# Tuning a nanobody against ribosomal protein L27

The target was 60S ribosomal protein L27: MGKVYKSGRVVIVLSGCYAGKKALVIKNMDEGSSDRSYEHALIAGIARYPRPVSRRMRPKVIERRCRIKPFVKLINLKHLMPTRYSVSDIPIEKSIVTKDCIKDPTKKRKARLHVKNVFEERYKSGKNRWFFEKLHF

The starting binder was a nanobody: EVQLVESGGGLVQPGGSLTLSCAASGFTIDDDSIAWYRQAPGKKRELVAGIGLGDIISYMDSVKGRFTISRDNAKNSVYLQMNSLRAEDTAVYYCATFLTRGGDGIEVWGQGTLVTVSS

Co-folded model of the target and the binder:
Amino acid sequence: MGKVYKSGRVVIVLSGCYAGKKALVIKNMDEGSSDRSYEHALIAGIARYPRPVSRRMRPKVIERRCRIKPFVKLINLKHLMPTRYSVSDIPIEKSIVTKDCIKDPTKKRKARLHVKNVFEERYKSGKNRWFFEKLHF
Amino acid sequence: EVQLVESGGGLVQPGGSLTLSCAASGFTIDDDSIAWYRQAPGKKRELVAGIGLGDIISYMDSVKGRFTISRDNAKNSVYLQMNSLRAEDTAVYYCATFLTRGGDGIEVWGQGTLVTVSS
Repeated sequence: MGKVYKSGRVVIVLSGCYAGKKALVIKNMDEGSSDRSYEHALIAGIARYPRPVSRRMRPKVIERRCRIKPFVKLINLKHLMPTRYSVSDIPIEKSIVTKDCIKDPTKKRKARLHVKNVFEERYKSGKNRWFFEKLHF
Repeated sequence: EVQLVESGGGLVQPGGSLTLSCAASGFTIDDDSIAWYRQAPGKKRELVAGIGLGDIISYMDSVKGRFTISRDNAKNSVYLQMNSLRAEDTAVYYCATFLTRGGDGIEVWGQGTLVTVSS
């Protein structure tokens, strides 16, 4: 049986400063935790989406337009809408992107840099194009 | 052709109720994520309510308890029951779905239906 909030599930954030942004579930904590009494998930998402590129653009222009600003957040499942879309083979290191990142600025910076690098490489490969597209507003 | 068509918008007084409908054609809504969004003038479009994977129903905090989203698979339609309407609910309401095709997603949006809450 596949879980709705499994690792790699694409979700849409419903509230907060990232409302409307797409994110991936990194780890589902559906039993709750010692410092949170409700179901939550560690997610990694896109705060600023990359711009479209074409093959006629020069390499430096392509590199600049492919930049992504990521976010990592621990969030209550009620603030997420799960989609059918999944990115199951993305190489995010779960030893780097952990819930401990949320409290520790140094770990958070390292986790965000890791996620940024992984997202940017996936975008450059042309895979998962919808995940990297801003919702039409 | 894949289409979503909204209906049911109108003028209503504060405290009133409306039911919005979203009819789908060219695809079946029973397995896909579908949601209502709204956009007030000068504001960003925001997700209001949705039915996600696994029939997980979600609401934005400000409408929780007042709005109810539902799906009728036989009519291939989604509804938004809006009760206890407030002036801040005034917006164009859109339904949208995110279909999967070839390992990627496709956005489908309706044309929108205007809801005005005014004395």

Residues are numbered sequentially along each chain, not by an antibody scheme. All structures and binding effects here, however plausible, were computed rather than measured.

The site centered on two target stretches, Leu80 to Tyr85 and Arg129 to Phe137. The nanobody's CDR1 and CDR2 loops lay along the first, CDR3 spanned both, and framework residues met the target's terminal Phe137. Each round altered the best binder so far, called the parent sequence.

## Round 1: Asp32→Leu and Gly105→Leu

Binder Asp32 formed a salt bridge with target Arg84, while Gly105 grazed target Tyr85 and Trp130. With leucine at both positions, predicted binding went down sharply. No reliable pose emerged. Losing the charge pair was a plausible cause, though the two substitutions could not be separated.

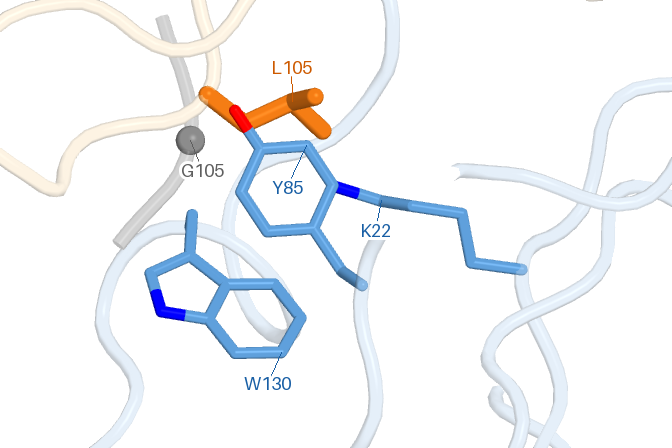
Gly105→Leu near target Lys22, Tyr85 and Trp130, with the old residue gray, the new one orange and the target's residues blue. Only one of the repeated predictions is pictured each time, with dashes for its possible hydrogen bonds; the description keeps to bonds found in a majority of the models.

## Round 2: Asp32→Lys

This substitution reversed the charge facing target Arg84. Scoring it suggested far poorer binding. The complex could not be modeled with confidence, but swapping an attraction for two positive charges probably explained the drop.

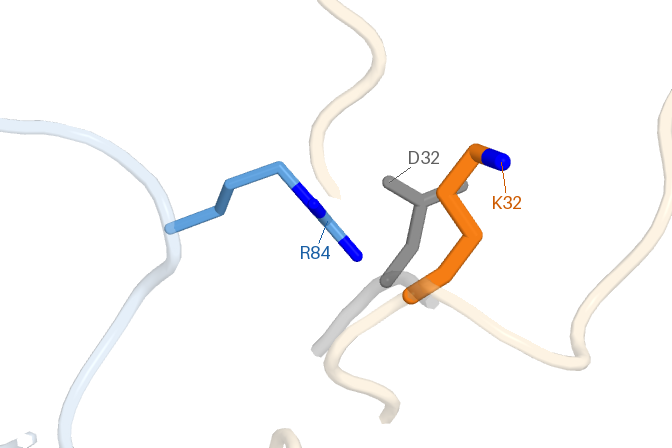
Asp32→Lys beside target Arg84, with the variant laid onto the parent's pose.

## Round 3: Gly52→Leu

In CDR2, Gly52 lightly brushed target Met81 and Pro82. Modeling suggested that, with leucine there, the binder lost much of its affinity. No dependable pose was found, so crowding by the new side chain remained only a guess.

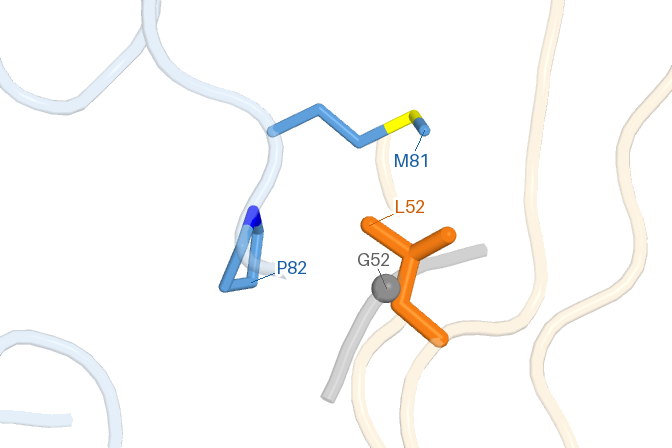
Gly52→Leu next to target Met81 and Pro82.

## Round 4: Glu107→Leu

Glu107 in CDR3 rested against target Trp130 and Leu135 and hydrogen-bonded to both the side chain and backbone of His136. What happened to predicted binding with leucine was that it fell. Leu107 kept only the Leu135 contact, and binder Arg45 also lost its bond to His136. A hydrocarbon side chain cannot hydrogen-bond, which likely made it a poor substitute.

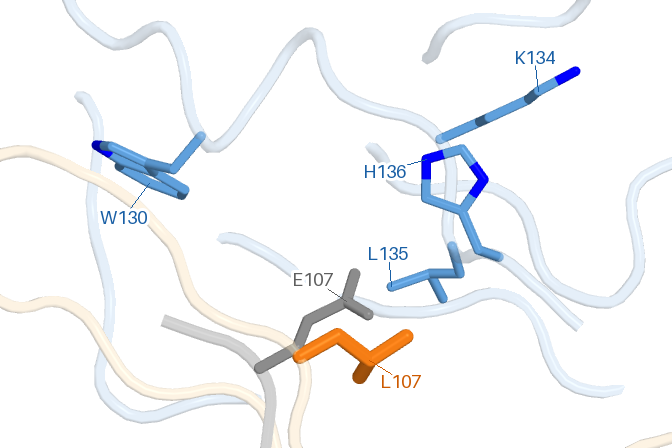
Glu107→Leu among target Trp130, Lys134, Leu135 and His136.

## Round 5: Thr100→Ile

Thr100, also in CDR3, leaned on target Tyr85. Scoring isoleucine there suggested better binding, and this variant became the parent sequence. Ile100 touched both Tyr85 and target Trp130, and its backbone hydrogen-bonded to Tyr85. Isoleucine is branched like threonine but larger and nonpolar, which probably suited the two aromatic rings.

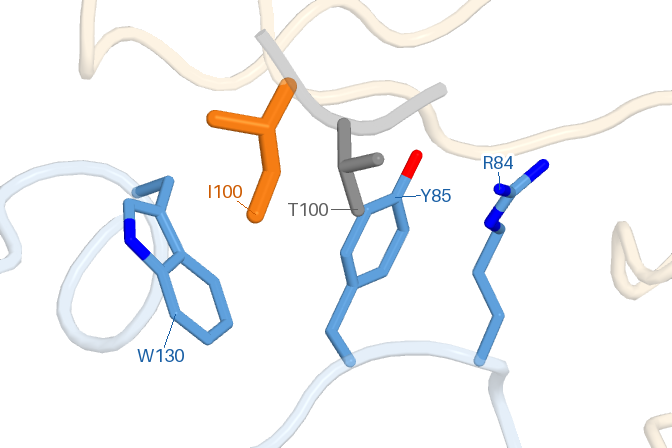
Thr100→Ile with target Arg84, Tyr85 and Trp130.

## Round 6: Asp32→Trp and Leu53→Glu

Binder Asp32 paired with target Arg84. Leu53 in CDR2 nestled among target Val4, Arg9, Pro82, Thr83 and Arg84, sharing a backbone hydrogen bond with Pro82. Modeling suggested a large loss of affinity upon the two substitutions. The pose was too uncertain to read, but removing a salt bridge and a nonpolar contact could both have contributed.

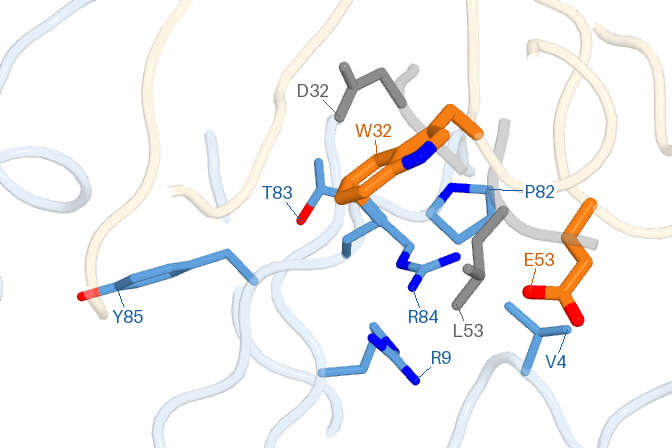
Leu53→Glu and Asp32→Trp near target Val4, Arg9 and Pro82 through Tyr85.

## Round 7: Gly54→Asp and Asp104→Leu

Gly54 in CDR2 hardly reached target Val4. Asp104 in CDR3 formed a salt bridge with target Arg129 but sat near the like-charged Glu133. With both substitutions, predicted binding stayed about level, and the parent sequence was kept.

Asp54 now contacted Val4, and binder Ile56 reached target Val4 and Tyr5, while Leu104 made little contact. Losing an attraction and a repulsion together may have evened out.

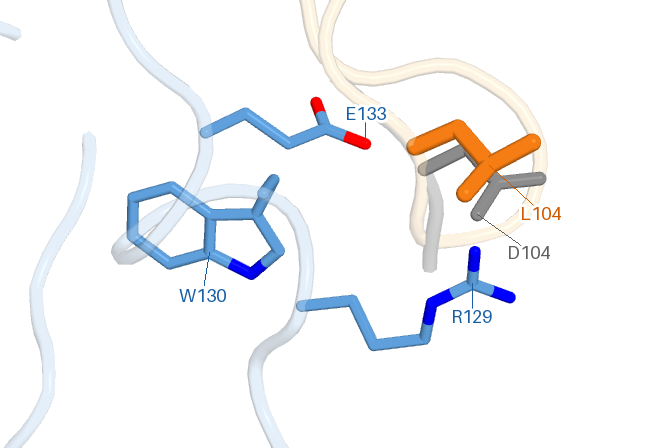
Asp104→Leu beside target Arg129, Trp130 and Glu133.

## Round 8: Ser33→Asn

Ser33 in CDR1 touched target Met81 and Thr83 and hydrogen-bonded to the Pro82 backbone. Scoring asparagine suggested essentially unchanged binding, so serine stayed. Asn33 kept both packing contacts without the hydrogen bond, implying that this bond contributed little.

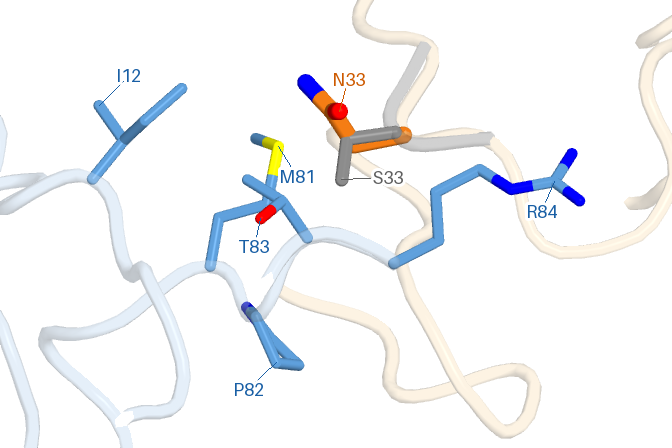
Ser33→Asn with target Ile12 and Met81 through Arg84.

## Round 9: Leu99→Tyr and Glu107→Leu

In CDR3, Leu99 skimmed target Tyr85, while Glu107 touched target Leu135 and hydrogen-bonded to His136. Modeling suggested that the doubly substituted binder lost a great deal of affinity. Tyr99 remained peripheral, and Leu107 held no lasting contact. As in round 4, the missing His136 bonds were a likely cause, although the tyrosine may have added to the cost.

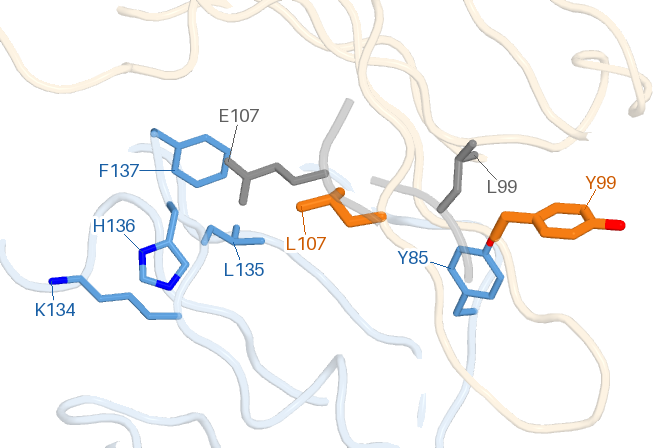
Glu107→Leu and Leu99→Tyr with target Tyr85 and Lys134 through Phe137.

## Round 10: Leu53→Tyr and Asp104→His

Binder Leu53 occupied the patch formed by target Val4, Arg9 and Pro82 through Arg84, while Asp104 lay near target Arg129 and Glu133. Predicted binding went up with this pair, and both substitutions entered the parent sequence.

Tyr53 kept all of leucine's partners and the backbone bond to Pro82. His104 gave up the Arg129 salt bridge but hydrogen-bonded to Glu133, turning an unfavorable neighbor into a partner. That exchange, the broader ring at 53, or both could have helped.

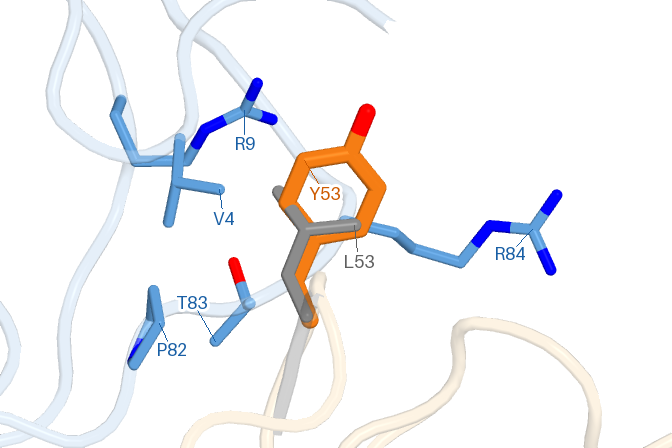
Leu53→Tyr against target Val4, Arg9, Pro82, Thr83 and Arg84.

## Round 11: Tyr53→Gln and Gly103→Ala

Binder Tyr53 covered that same patch, and Gly103 in CDR3 shared a backbone hydrogen bond with target Trp130. Scoring the two substitutions suggested poorer binding. Both positions kept their backbone bonds, but Gln53 no longer reached target Val4 or Arg9. Reduced packing seemed the likelier explanation, though a cost from alanine could not be excluded.

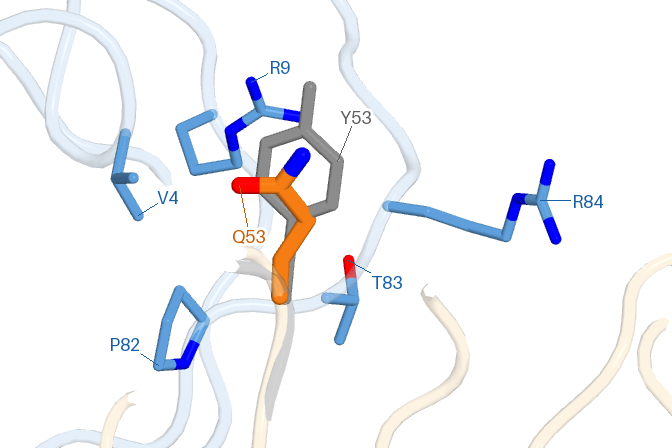
Tyr53→Gln with target Val4, Arg9 and Pro82 through Arg84.

## Round 12: Asp32→Lys and Tyr53→Glu

Both original binder residues engaged target Arg84, Asp32 through charge and Tyr53 as part of its wider patch. Modeling suggested that affinity dropped steeply upon their replacement. Lys32 found no stable partner, and Glu53 merely grazed target Val4. The charge reversal had been costly alone in round 2, and the lost packing probably hurt too.

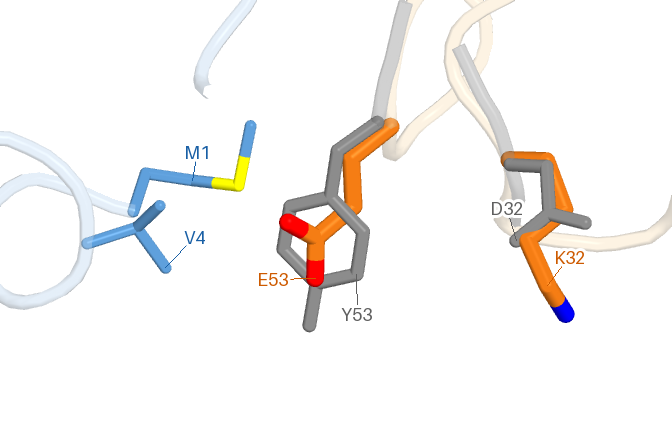
Tyr53→Glu and Asp32→Lys with target Met1 and Val4, the old binder laid onto the new pose.

## Round 13: Tyr53→Phe

This substitution removed the hydroxyl from the binder ring lying against target Val4, Arg9 and Pro82 through Arg84. Predicted binding more or less stayed put, and tyrosine was retained. Phe53 made the same contacts, suggesting that the ring mattered more than its hydroxyl.

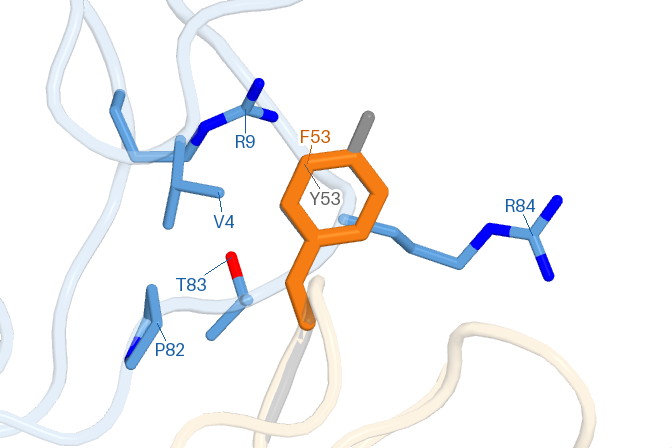
Tyr53→Phe among target Val4, Arg9, Pro82, Thr83 and Arg84.

## Round 14: Leu99→Tyr and Ile100→Tyr

Binder Leu99 scarcely met target Tyr85, whereas Ile100 sat against both Tyr85 and Trp130. Scoring the two tyrosines suggested weaker binding. Their contacts matched the old ones and did not explain the result. Elsewhere, binder Glu107 lost a hydrogen bond to target His136 and its contact with Phe137, so the extra bulk may have shifted CDR3.

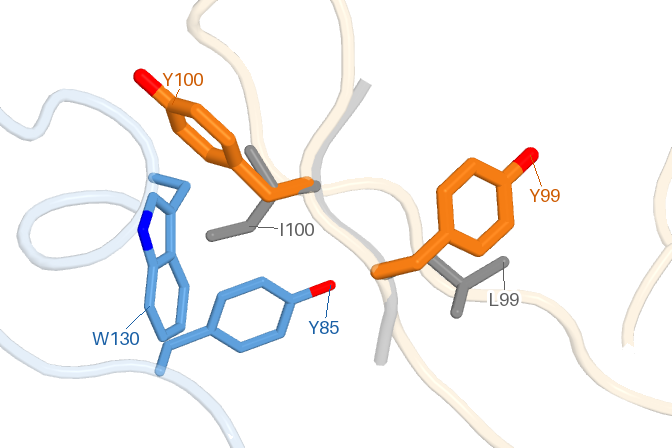
Ile100→Tyr and Leu99→Tyr beside target Tyr85 and Trp130.

## Round 15: Gly52→Lys

Binder Gly52 still made only glancing contact with target Met81 and Pro82. Modeling suggested that, with lysine, the binder lost affinity.

Lys52 touched Pro82 and hydrogen-bonded to the backbones of target Leu77 and Leu80. However, binder Tyr53 lost its backbone bond to Pro82, and binder Ala35 left Met81. Making room for a side chain apparently cost more than the new bonds repaid.

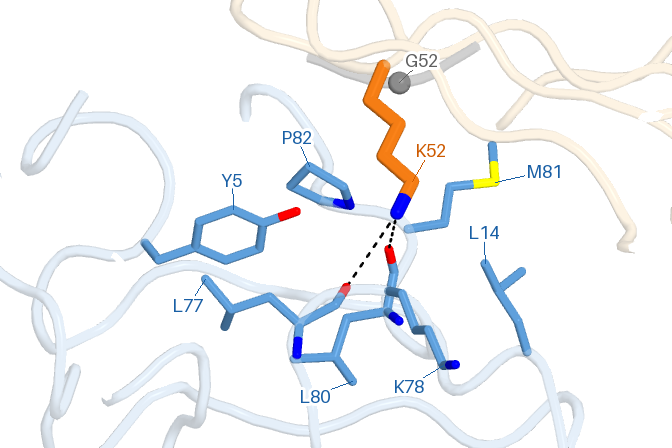
Gly52→Lys with target residues including Leu77, Leu80, Met81 and Pro82.

## Round 16: Gly52→Ala and Thr97→Tyr

Binder Gly52, beside target Met81 and Pro82, received a methyl group, and Thr97 in CDR3, just within reach of target Phe137, became tyrosine. What happened to predicted binding was a large fall.

Ala52 pressed against Met81 and Pro82, Tyr97 only brushed target Arg84, and binder Ser33 lost contact with Met81. Crowding at 52 or a disturbed CDR3 base could have been responsible.

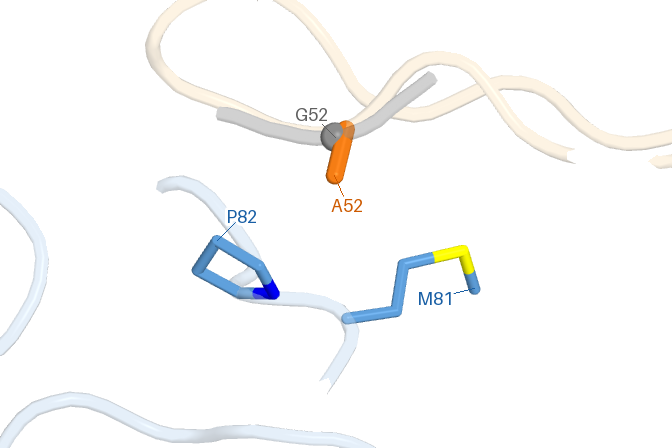
Gly52→Ala next to target Met81 and Pro82.

## Round 17: Ser58→Arg and Gly105→Leu

Ser58 in CDR2 made faint contact with target Leu14, Lys78 and Leu80, while the backbone of binder Gly105 hydrogen-bonded to target Glu133. Scoring this pair suggested better binding, and both substitutions were kept.

Arg58 hydrogen-bonded to target Tyr5 and the backbones of Leu77, Lys78 and Leu80, and lay against Leu14, Lys78 and Met81. Leu105 preserved its backbone bond while settling against target Lys22, Trp130, Glu133 and Leu135. Both plausibly filled unused space, though neither was tested alone. Gly105→Leu had also appeared in round 1, which pointed to Asp32→Leu as the likely problem there.

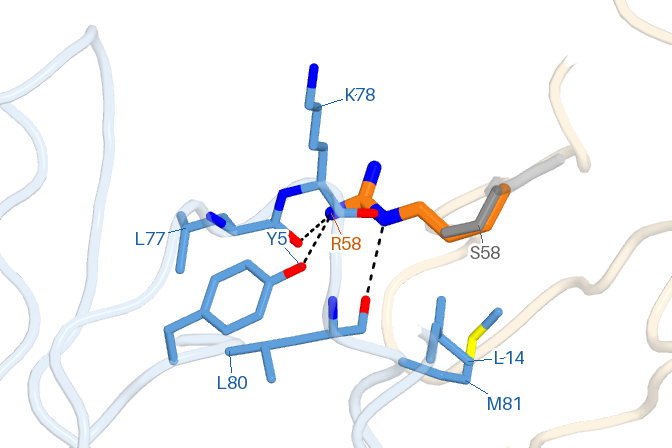
Ser58→Arg with target Tyr5, Leu14, Leu77, Lys78, Leu80 and Met81.

## What this target wants from a binder

The best design came from round 17 and was predicted to bind far better than the start. It carried Leu53→Tyr, Ser58→Arg, Thr100→Ile, Asp104→His and Gly105→Leu.

Its sequence was: EVQLVESGGGLVQPGGSLTLSCAASGFTIDDDSIAWYRQAPGKKRELVAGIGYGDIIRYMDSVKGRFTISRDNAKNSVYLQMNSLRAEDTAVYYCATFLIRGGHLIEVWGQGTLVTVSS

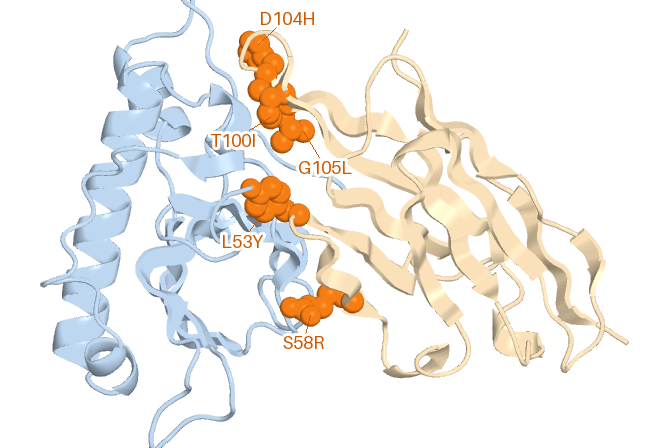
The final complex, with the target pale blue, the binder pale orange and the side chains that differ from the start as orange spheres.

The predictions favored keeping two acidic anchors on the binder: Asp32 for target Arg84, and Glu107 for target His136. They also favored an aromatic ring at binder position 53, either tyrosine or phenylalanine, and isoleucine at 100 against target Tyr85 and Trp130. Support for a long hydrogen-bond donor at 58, a partner for target Glu133 at 104 and a nonpolar side chain at 105 came only from paired substitutions.

The predictions argued against replacing either acidic anchor, putting glutamine or glutamate at 53, or placing tyrosines at both 99 and 100. They also favored leaving Gly52 alone: every variant with a side chain there fared worse, even when it made new contacts.